The starting design is a 63-residue minibinder directed at a phage-shock protein from Bacillaceae, or possibly one domain of it.

Target sequence: MLGTRINQLIKAYINEGLERIEEPAIMVKQYIRDVKEQVEQAEQEVKKEVVRKKTLEHDLTLARELFQKREEQARIALKADDEELARKILFNKKEVWKQMNQFEEMLAQHEESIREKTSKLEQLQTKYSQLQEKQMELIVRVQAVKESEKMKSNEKGTETEESKNWSDLNLIEPEWEKESEIEIEMNKLREQL

Starting binder: SIVFTDDDYQRILAELLRRAREAFAADPPDGDPEQRLSRELFFGRQRALDRYFGLVIAAKAAQ

Computed backbone of the complex, before any changes:
Amino acid sequence: MLGTRINQLIKAYINEGLERIEEPAIMVKQYIRDVKEQVEQAEQEVKKEVVRKKTLEHDLTLARELFQKREEQARIALKADDEELARKILFNKKEVWKQMNQFEEMLAQHEESIREKTSKLEQLQTKYSQLQEKQMELIVRVQAVKESEKMKSNEKGTETEESKNWSDLNLIEPEWEKESEIEIEMNKLREQL
Amino acid sequence: SIVFTDDDYQRILAELLRRAREAFAADPPDGDPEQRLSRELFFGRQRALDRYFGLVIAAKAAQ
Repeated sequence: MLGTRINQLIKAYINEGLERIEEPAIMVKQYIRDVKEQVEQAEQEVKKEVVRKKTLEHDLTLARELFQKREEQARIALKADDEELARKILFNKKEVWKQMNQFEEMLAQHEESIREKTSKLEQLQTKYSQLQEKQMELIVRVQAVKESEKMKSNEKGTETEESKNWSDLNLIEPEWEKESEIEIEMNKLREQL
Repeated sequence: SIVFTDDDYQRILAELLRRAREAFAADPPDGDPEQRLSRELFFGRQRALDRYFGLVIAAKAAQ
């Protein structure tokens, strides 16, 4: 966090004298949004690499089919007693085999890239979950302070500055938290390597 | 030299390069352009060779 901007916010809160607890909650909410964007970006990076890997797997499958077809064609040429044609076909089969090796090397590189990007995604997802836990702790602390001030205020249903500020904090969004945690668990179960 | 006459190879290569350039213009590559071009050249050449080998084998089967 940048100290200059934070100090300006603290000075504003000191002048009001009342709402110091809300400032940390606002900063946590901003961090949750920032980390959520980073998670989404990391998810897109993994998704792109997976698509590239699938394309390369398809290319490798096609090359393997060509390899088998050239072997069969060479057998047919030999049965027809055409050694010159058989040699041309087998030479091309060797070139296909060389390309298959290149595709296999590229696949290994993409698998390593996917592992690295998936590890980064998992780190960001953990950080996101940790920030949500800190937000929950802050919400609980705010409720405790609110109940301790319950004896001083009997304004039922009355809109107050404190009540308005607490609604801006909002409780943890159940769908956001639950959907994210469930999706993390689902992805871990799907990734059985 | 590799598979059939040098003229045949040059014609196929020129057509593959033309197709690769058109693909780049229509859908600029999201990844490595040289890798994409290399794959287009490989499979394009294999399609031409597949037709050639198929025709010659069929002609020999027809006596």

All structures and binding outcomes here are computed predictions, not measurements.

The binder lays its second helix along a largely helical target surface. Binder residues Phe42, Phe43, Phe53 and Val56 meet mostly nonpolar side chains, while Gln46 hydrogen-bonds to target Arg70. Salt bridges are spaced along the helix: binder Arg39 pairs with target Asp59, binder Asp50 with target Lys69 and Arg70, and binder Lys60 with target Asp82. This design is the first incumbent, meaning the best so far, from which each candidate is made and against which it is judged.

## Candidate 1

Binder arginine 39 goes to lysine and aspartate 50 to tyrosine. The arginine pairs with target Asp59, the aspartate with target Lys69 and Arg70. The variant is predicted to associate far less readily than the incumbent and is dropped. No reliable pose emerges. Tyrosine removes a charge and lysine shortens the reach of another, so either could be responsible.

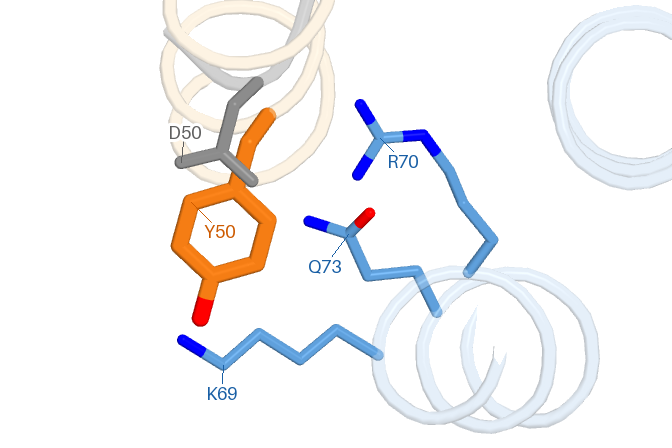
Aspartate 50 to tyrosine, with the old side chain gray, the new one orange, and target Lys69, Arg70 and Gln73 blue. These views use one predicted model apiece and draw its polar contacts as dashes; the text goes by what most predictions agree on, which may be fewer bonds.

## Candidate 2

Phenylalanine 43, which rests against target Asp59, Leu62 and Phe103, becomes methionine, and valine 56, against target Leu85, becomes leucine. Built into the incumbent, the pair greatly loosens predicted binding and is discarded. The binder's placement becomes uncertain. Both new residues are hydrophobic, which suggests that shape also matters at one or both sites.

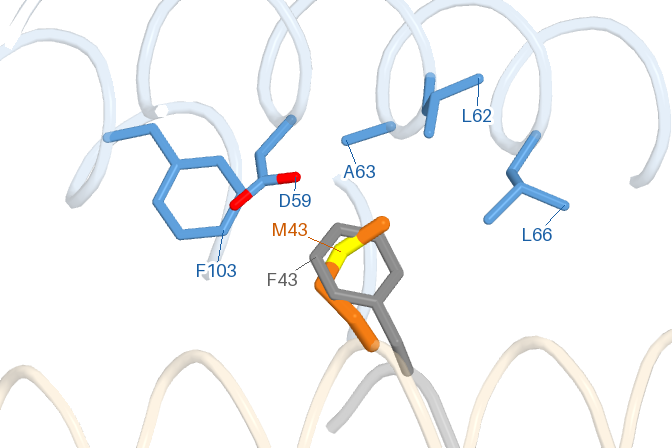
Phenylalanine 43 to methionine, near target Asp59, Leu62, Leu66 and Phe103.

## Candidate 3

Isoleucine 2, in a binder loop with no lasting target contact, changes to valine. The replacement appears neutral for predicted binding, and the incumbent stays. Valine is equally detached from the target, so losing one carbon here probably matters little.

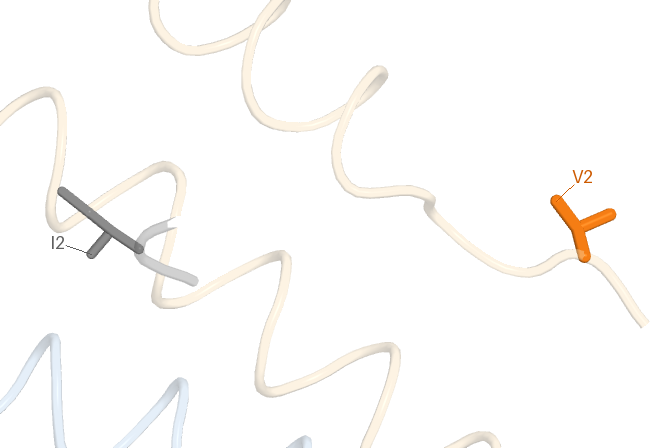
Isoleucine 2 to valine, with the old binder overlaid on the new pose and no target residue near enough to draw.

## Candidate 4

The replacements are phenylalanine 42 to glutamine and isoleucine 57 to leucine. The ring lies against target Val96 and Gln99, the isoleucine against target Gln73. Together they produce looser computed binding than the incumbent, and neither is kept. There is no dependable pose to inspect. A polar amide may cover Val96 poorly, but its effect cannot be separated from the leucine's.

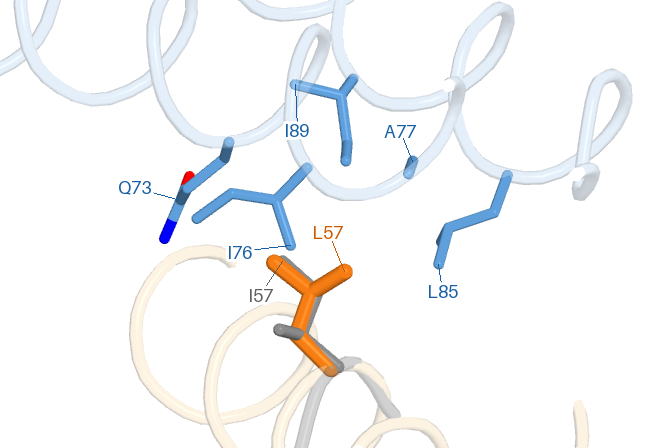
Isoleucine 57 to leucine, among target Gln73, Ile76, Leu85 and Ile89.

## Candidate 5

Phenylalanine 42 changes to tyrosine alone, adding a hydroxyl to the ring that meets target Val96 and Gln99. When this is modeled, the complex is destabilized, so phenylalanine stays. The pose is too uncertain to show contacts. The site may lack either room or a hydrogen-bond partner for the hydroxyl.

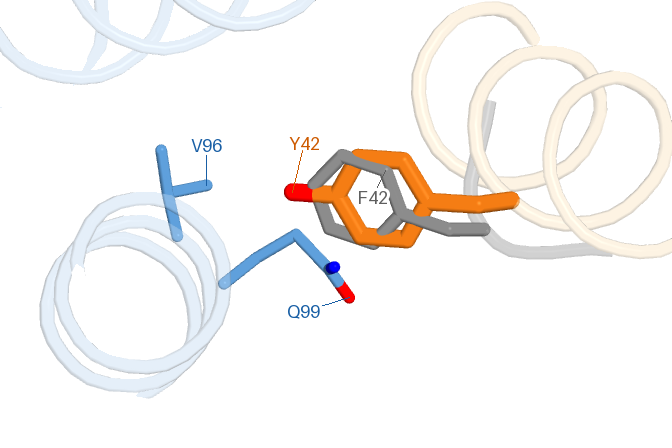
Phenylalanine 42 to tyrosine, beside target Val96 and Gln99.

## Candidate 6

The binder is altered by isoleucine 57 to asparagine and lysine 60 to valine. The isoleucine touches target Gln73, and the lysine forms a salt bridge with Asp82 in a target loop. Its predicted grip loosens, and the incumbent stands. Asn57 only grazes target Ile76, while Val60 settles against target Ala80. The lost charge pair and the thinner packing are both plausible causes.

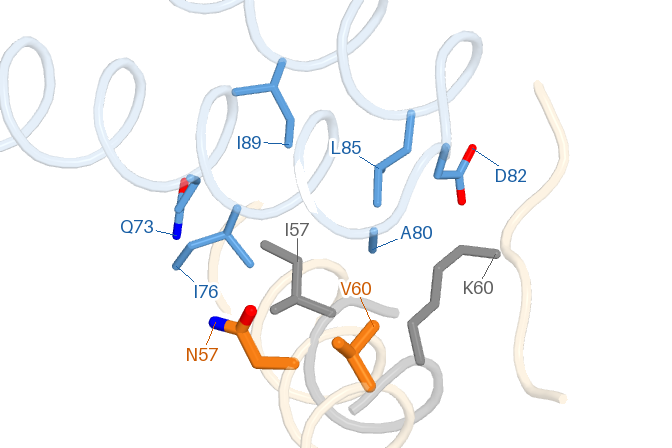
Isoleucine 57 to asparagine and lysine 60 to valine, with target Gln73, Ile76, Ala80 and Asp82.

## Candidate 7

Aspartate 50 goes to lysine, reversing the charge that pairs with target Lys69 and Arg70. This variant is expected to associate less readily than the incumbent and is set aside. Lys50 makes only glancing contact with Arg70, and both salt bridges vanish. Binder Ile57 gains packing against target Ile76 and Ile89, apparently too little to offset placing a positive charge by a basic patch.

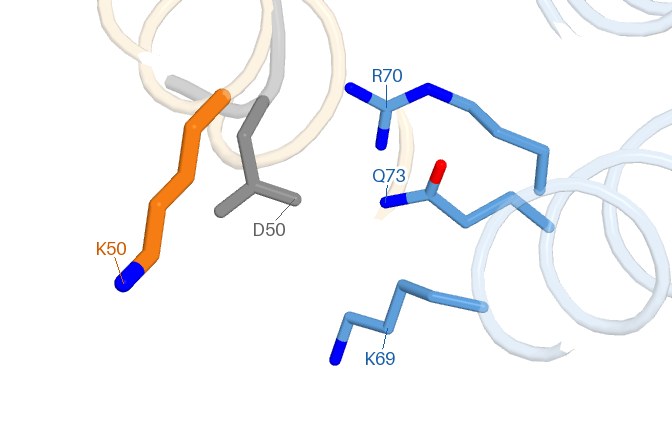
Aspartate 50 to lysine, near target Lys69, Arg70 and Gln73.

## Candidate 8

Aspartate 50, the partner of target Lys69 and Arg70, becomes glutamate, and valine 56, on target Leu85, becomes isoleucine. Introduced into the incumbent, the pair roughly preserves predicted binding and is not carried forward. Glu50 keeps both salt bridges, Ile56 still meets Leu85, and binder Ile57 adds contacts with target Ile76, Ala77 and Ile89. Keeping the negative charge at position 50 seems more important than the exact side-chain length.

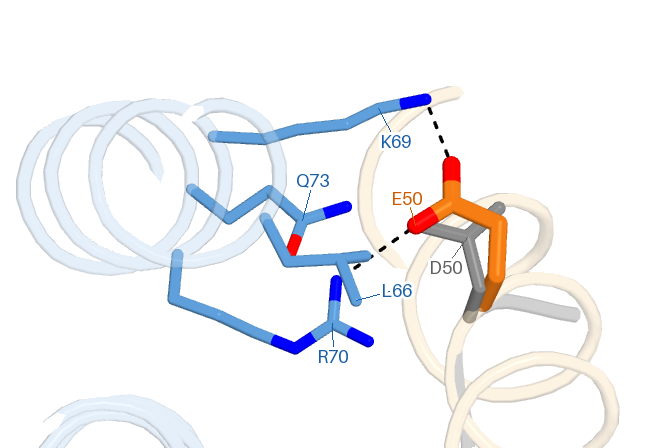
Aspartate 50 to glutamate, with target Leu66, Lys69, Arg70 and Gln73.

## Candidate 9

Glutamine 46 changes to isoleucine. The glutamine lies against target Leu66 and hydrogen-bonds to target Arg70, partly through backbone. The replacement appears to compromise predicted binding severely and is rejected. No trustworthy pose remains. A branched hydrocarbon cannot form the amide's hydrogen bonds, and it may also fit badly at the center of the interface.

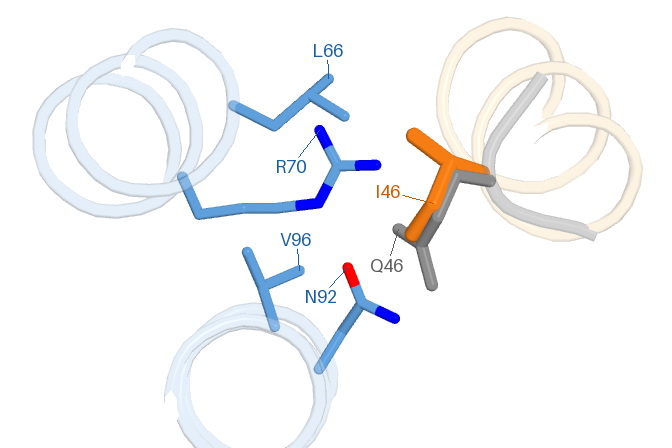
Glutamine 46 to isoleucine, among target Leu66, Arg70, Asn92 and Val96.

## Candidate 10

Phenylalanine 43 goes to glycine and phenylalanine 53 to tryptophan. The first ring contacts target Asp59, Leu62 and Phe103, and the second sits among target Arg70, Leu85, Lys88, Ile89 and Asn92. Compared with the incumbent, the pair gives looser predicted binding and is dropped. The binder cannot be placed with confidence. Glycine removes packing surface and tends to weaken helices, while tryptophan may crowd its site; either could account for the loss.

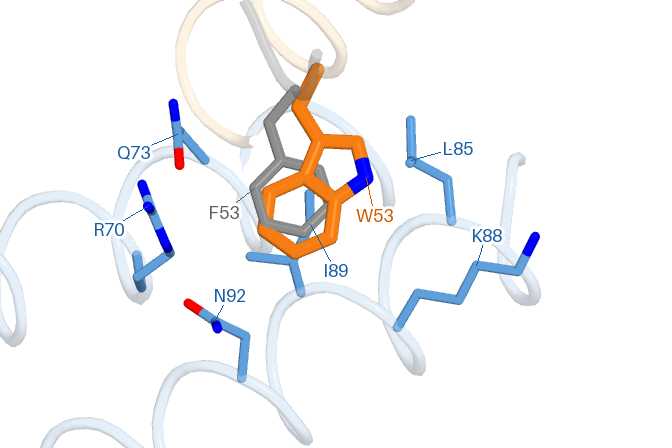
Phenylalanine 53 to tryptophan, near target Arg70, Leu85, Lys88, Ile89 and Asn92.

## Candidate 11

Leucine 16, on the binder's first helix and without a persistent target contact, changes to glutamate. In the model the complex is strongly stabilized, and this candidate becomes the incumbent. Glu16 makes no persistent contact either. Elsewhere, binder Arg39 picks up target Leu56, binder Ile57 picks up target Ile76, and binder Phe53 leaves target Asn92.

These small shifts do not explain so large a gain. One possibility is that glutamate favors the binder's own fold, for instance by pairing with arginines a turn along the helix, and so helps present the binding face.

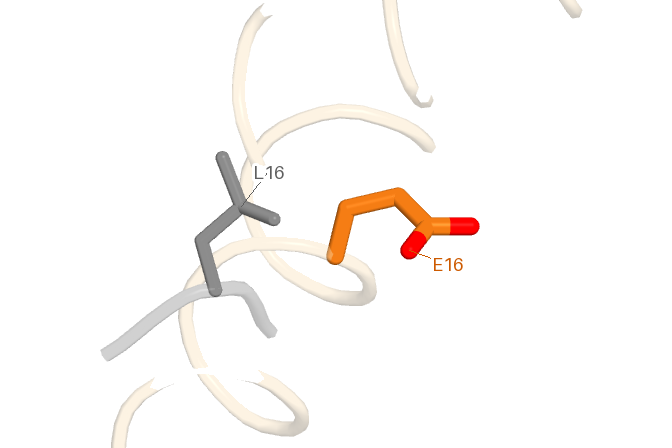
Leucine 16 to glutamate, with the old binder superposed on the new pose and no target residue within drawing range.

## Candidate 12

The new incumbent is altered by aspartate 50 to tryptophan. Here the aspartate bridges to target Lys69 and Arg70 and also hydrogen-bonds to target Gln73. The binder's modeled grip weakens, so aspartate is retained. Trp50 leans on Gln73 without the salt bridges, and binder Phe53 loses touch with Arg70. Bulk appears to be a poor substitute for negative charge at this patch.

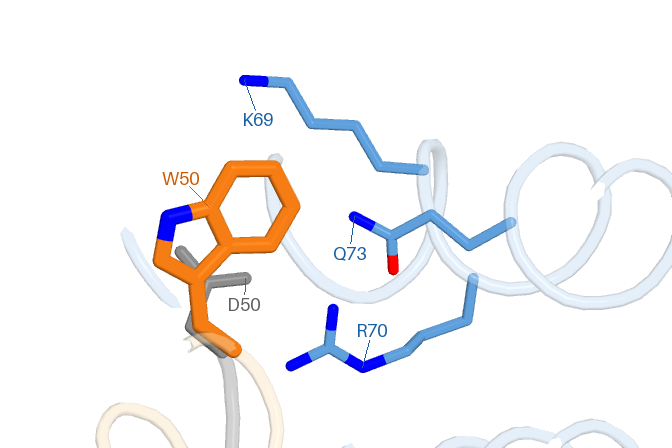
Aspartate 50 to tryptophan, beside target Lys69, Arg70 and Gln73.

## Candidate 13

Phenylalanine 42, still against target Val96 and Gln99, goes to asparagine. The variant is computed to associate far less readily than the incumbent and is discarded. Asn42 hydrogen-bonds to Gln99 but no longer covers Val96. Binder Gln46 also loses a hydrogen bond to target Arg70, and binder Arg39 parts from target Leu56. The new polar bond probably cannot repay the lost hydrophobic packing, which may also steady neighboring contacts.

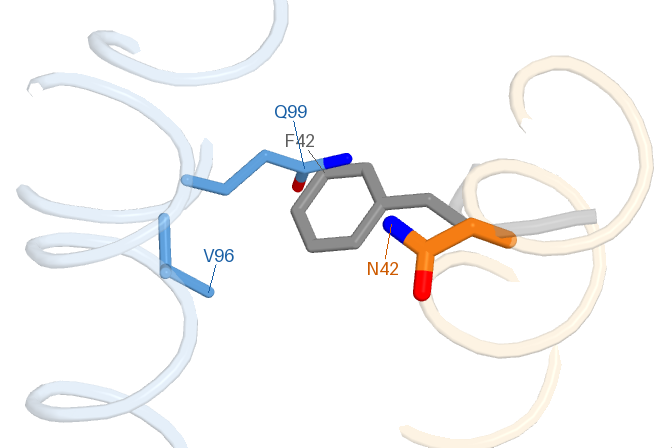
Phenylalanine 42 to asparagine, with target Val96 and Gln99.

## Candidate 14

The replacements are serine 1 to leucine and phenylalanine 43 to tyrosine. The serine has no regular target partner, while the ring touches target Asp59, Leu62, Leu66 and Phe103. Engineered into the incumbent, the pair tightens predicted binding, and both replacements are carried forward alongside Glu16.

Tyr43 hydrogen-bonds to Asp59 and stays against Leu62, while Leu1 remains unengaged. Binder Asp6 gains a salt bridge to target Lys88, and binder Phe42 reaches target Leu66. Binder Arg39 shifts its packing from target Leu56 and Phe103 to Asp59, and binder Asp50 loses its packing against target Lys69. The likelier contributor is tyrosine, which keeps a ring while offering a hydroxyl to a nearby acid, but neither replacement is tested alone.

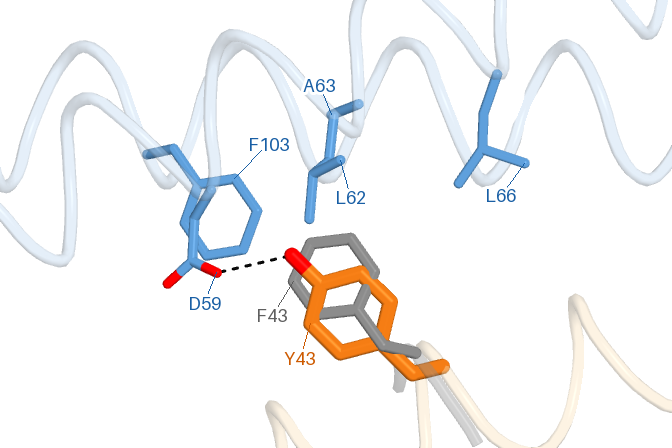
Phenylalanine 43 to tyrosine, among target Asp59, Leu62, Leu66 and Phe103.

## Candidate 15

Glutamine 35, which just brushes target Met106, becomes leucine, and tyrosine 52, lying against target Leu85 and Lys88, becomes glutamate. The pair appears to weaken predicted binding sharply and is not kept. Leu35 rests on Met106, but Glu52 holds no stable contact. Binder Arg45 loses its salt bridge to target Glu95, and binder Leu49 leaves target Arg70, although binder Phe4 and Tyr9 gain contacts with target Lys88 and Asn92, respectively. Losing the aromatic cover over Leu85 and Lys88 is a plausible cause, though the leucine may share responsibility.

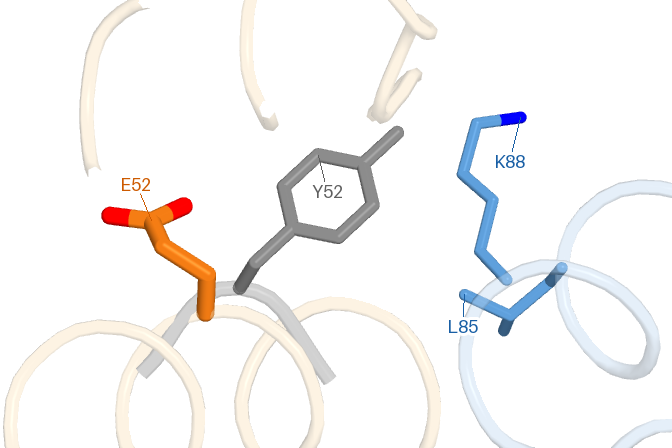
Tyrosine 52 to glutamate, near target Leu85 and Lys88.

## Candidate 16

Glutamine 35, at the fringe by target Met106, goes to asparagine, and lysine 60, paired with target Asp82, goes to leucine. The result is looser predicted binding than in the incumbent, which stays. Asn35 has no consistent contact, and Leu60 merely skims target Ala80 and Asp82. Packing also lapses between binder Tyr43 and target Leu62, and between binder Arg45 and target Glu95. The missing salt bridge to Asp82 is the likely cost.

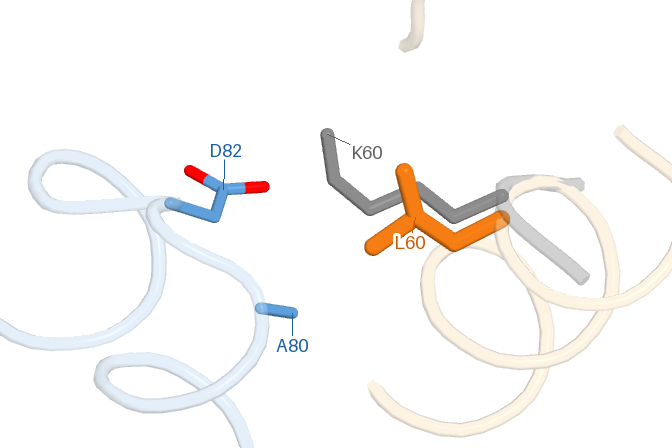
Lysine 60 to leucine, beside target Ala80 and Asp82.

## Candidate 17

Glutamine 35 changes to asparagine alone, shortening the side chain that lightly touches target Met106. The modeled complex is essentially unaffected, and the incumbent is retained. Asn35 touches Met106 just as lightly. This points to lysine 60 to leucine as the source of the previous candidate's loss.

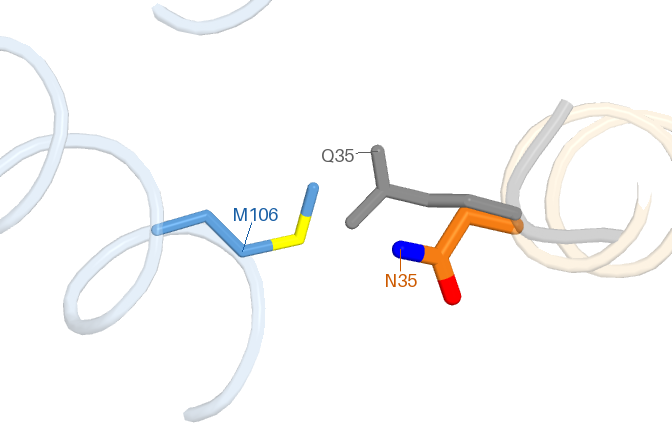
Glutamine 35 to asparagine, next to target Met106.

## The final design and what the target favors

The best design overall is candidate 14, predicted to bind far better than the start. It carries serine 1 to leucine, leucine 16 to glutamate and phenylalanine 43 to tyrosine, and its interface is modeled with confidence.

Final binder: LIVFTDDDYQRILAEELRRAREAFAADPPDGDPEQRLSRELFYGRQRALDRYFGLVIAAKAAQ

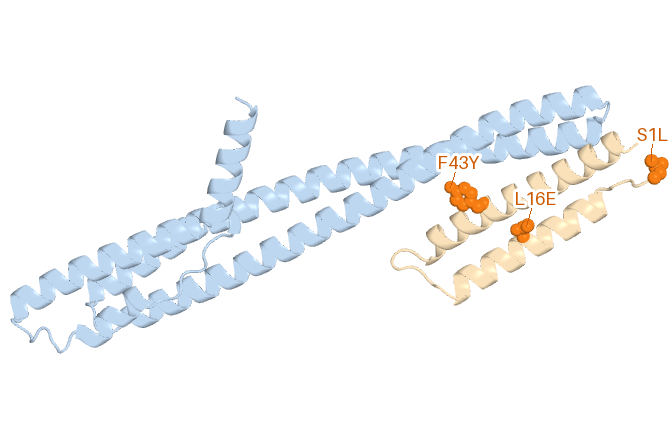
The whole final complex, with the target pale blue, the binder pale orange, and side chains that differ from the start as orange spheres.

The predictions favor a binder helix that combines nonpolar packing with matched charges. At its center, binder position 42 does best as phenylalanine over target Val96, position 46 as glutamine bonded to target Arg70, and position 50 as an acid facing target Lys69 and Arg70. Toward the end of the helix, position 60 favors lysine for target Asp82.

Evidence from paired replacements is less direct. It supports an aromatic ring at binder position 43, with tyrosine able to bond to target Asp59, and arginine at 39 for the same acid. It also supports keeping binder Tyr52 and Phe53 around target Leu85, with valine or isoleucine at 56. Positions 2 and 35 tolerate conservative changes, and position 16 strongly prefers glutamate to leucine despite lying outside the contact surface.

The predictions argue against polar or hydroxyl-bearing side chains at binder position 42, a branched hydrophobe at 46, a positive or bulky aromatic residue at 50, and a nonpolar residue in place of the lysine at 60.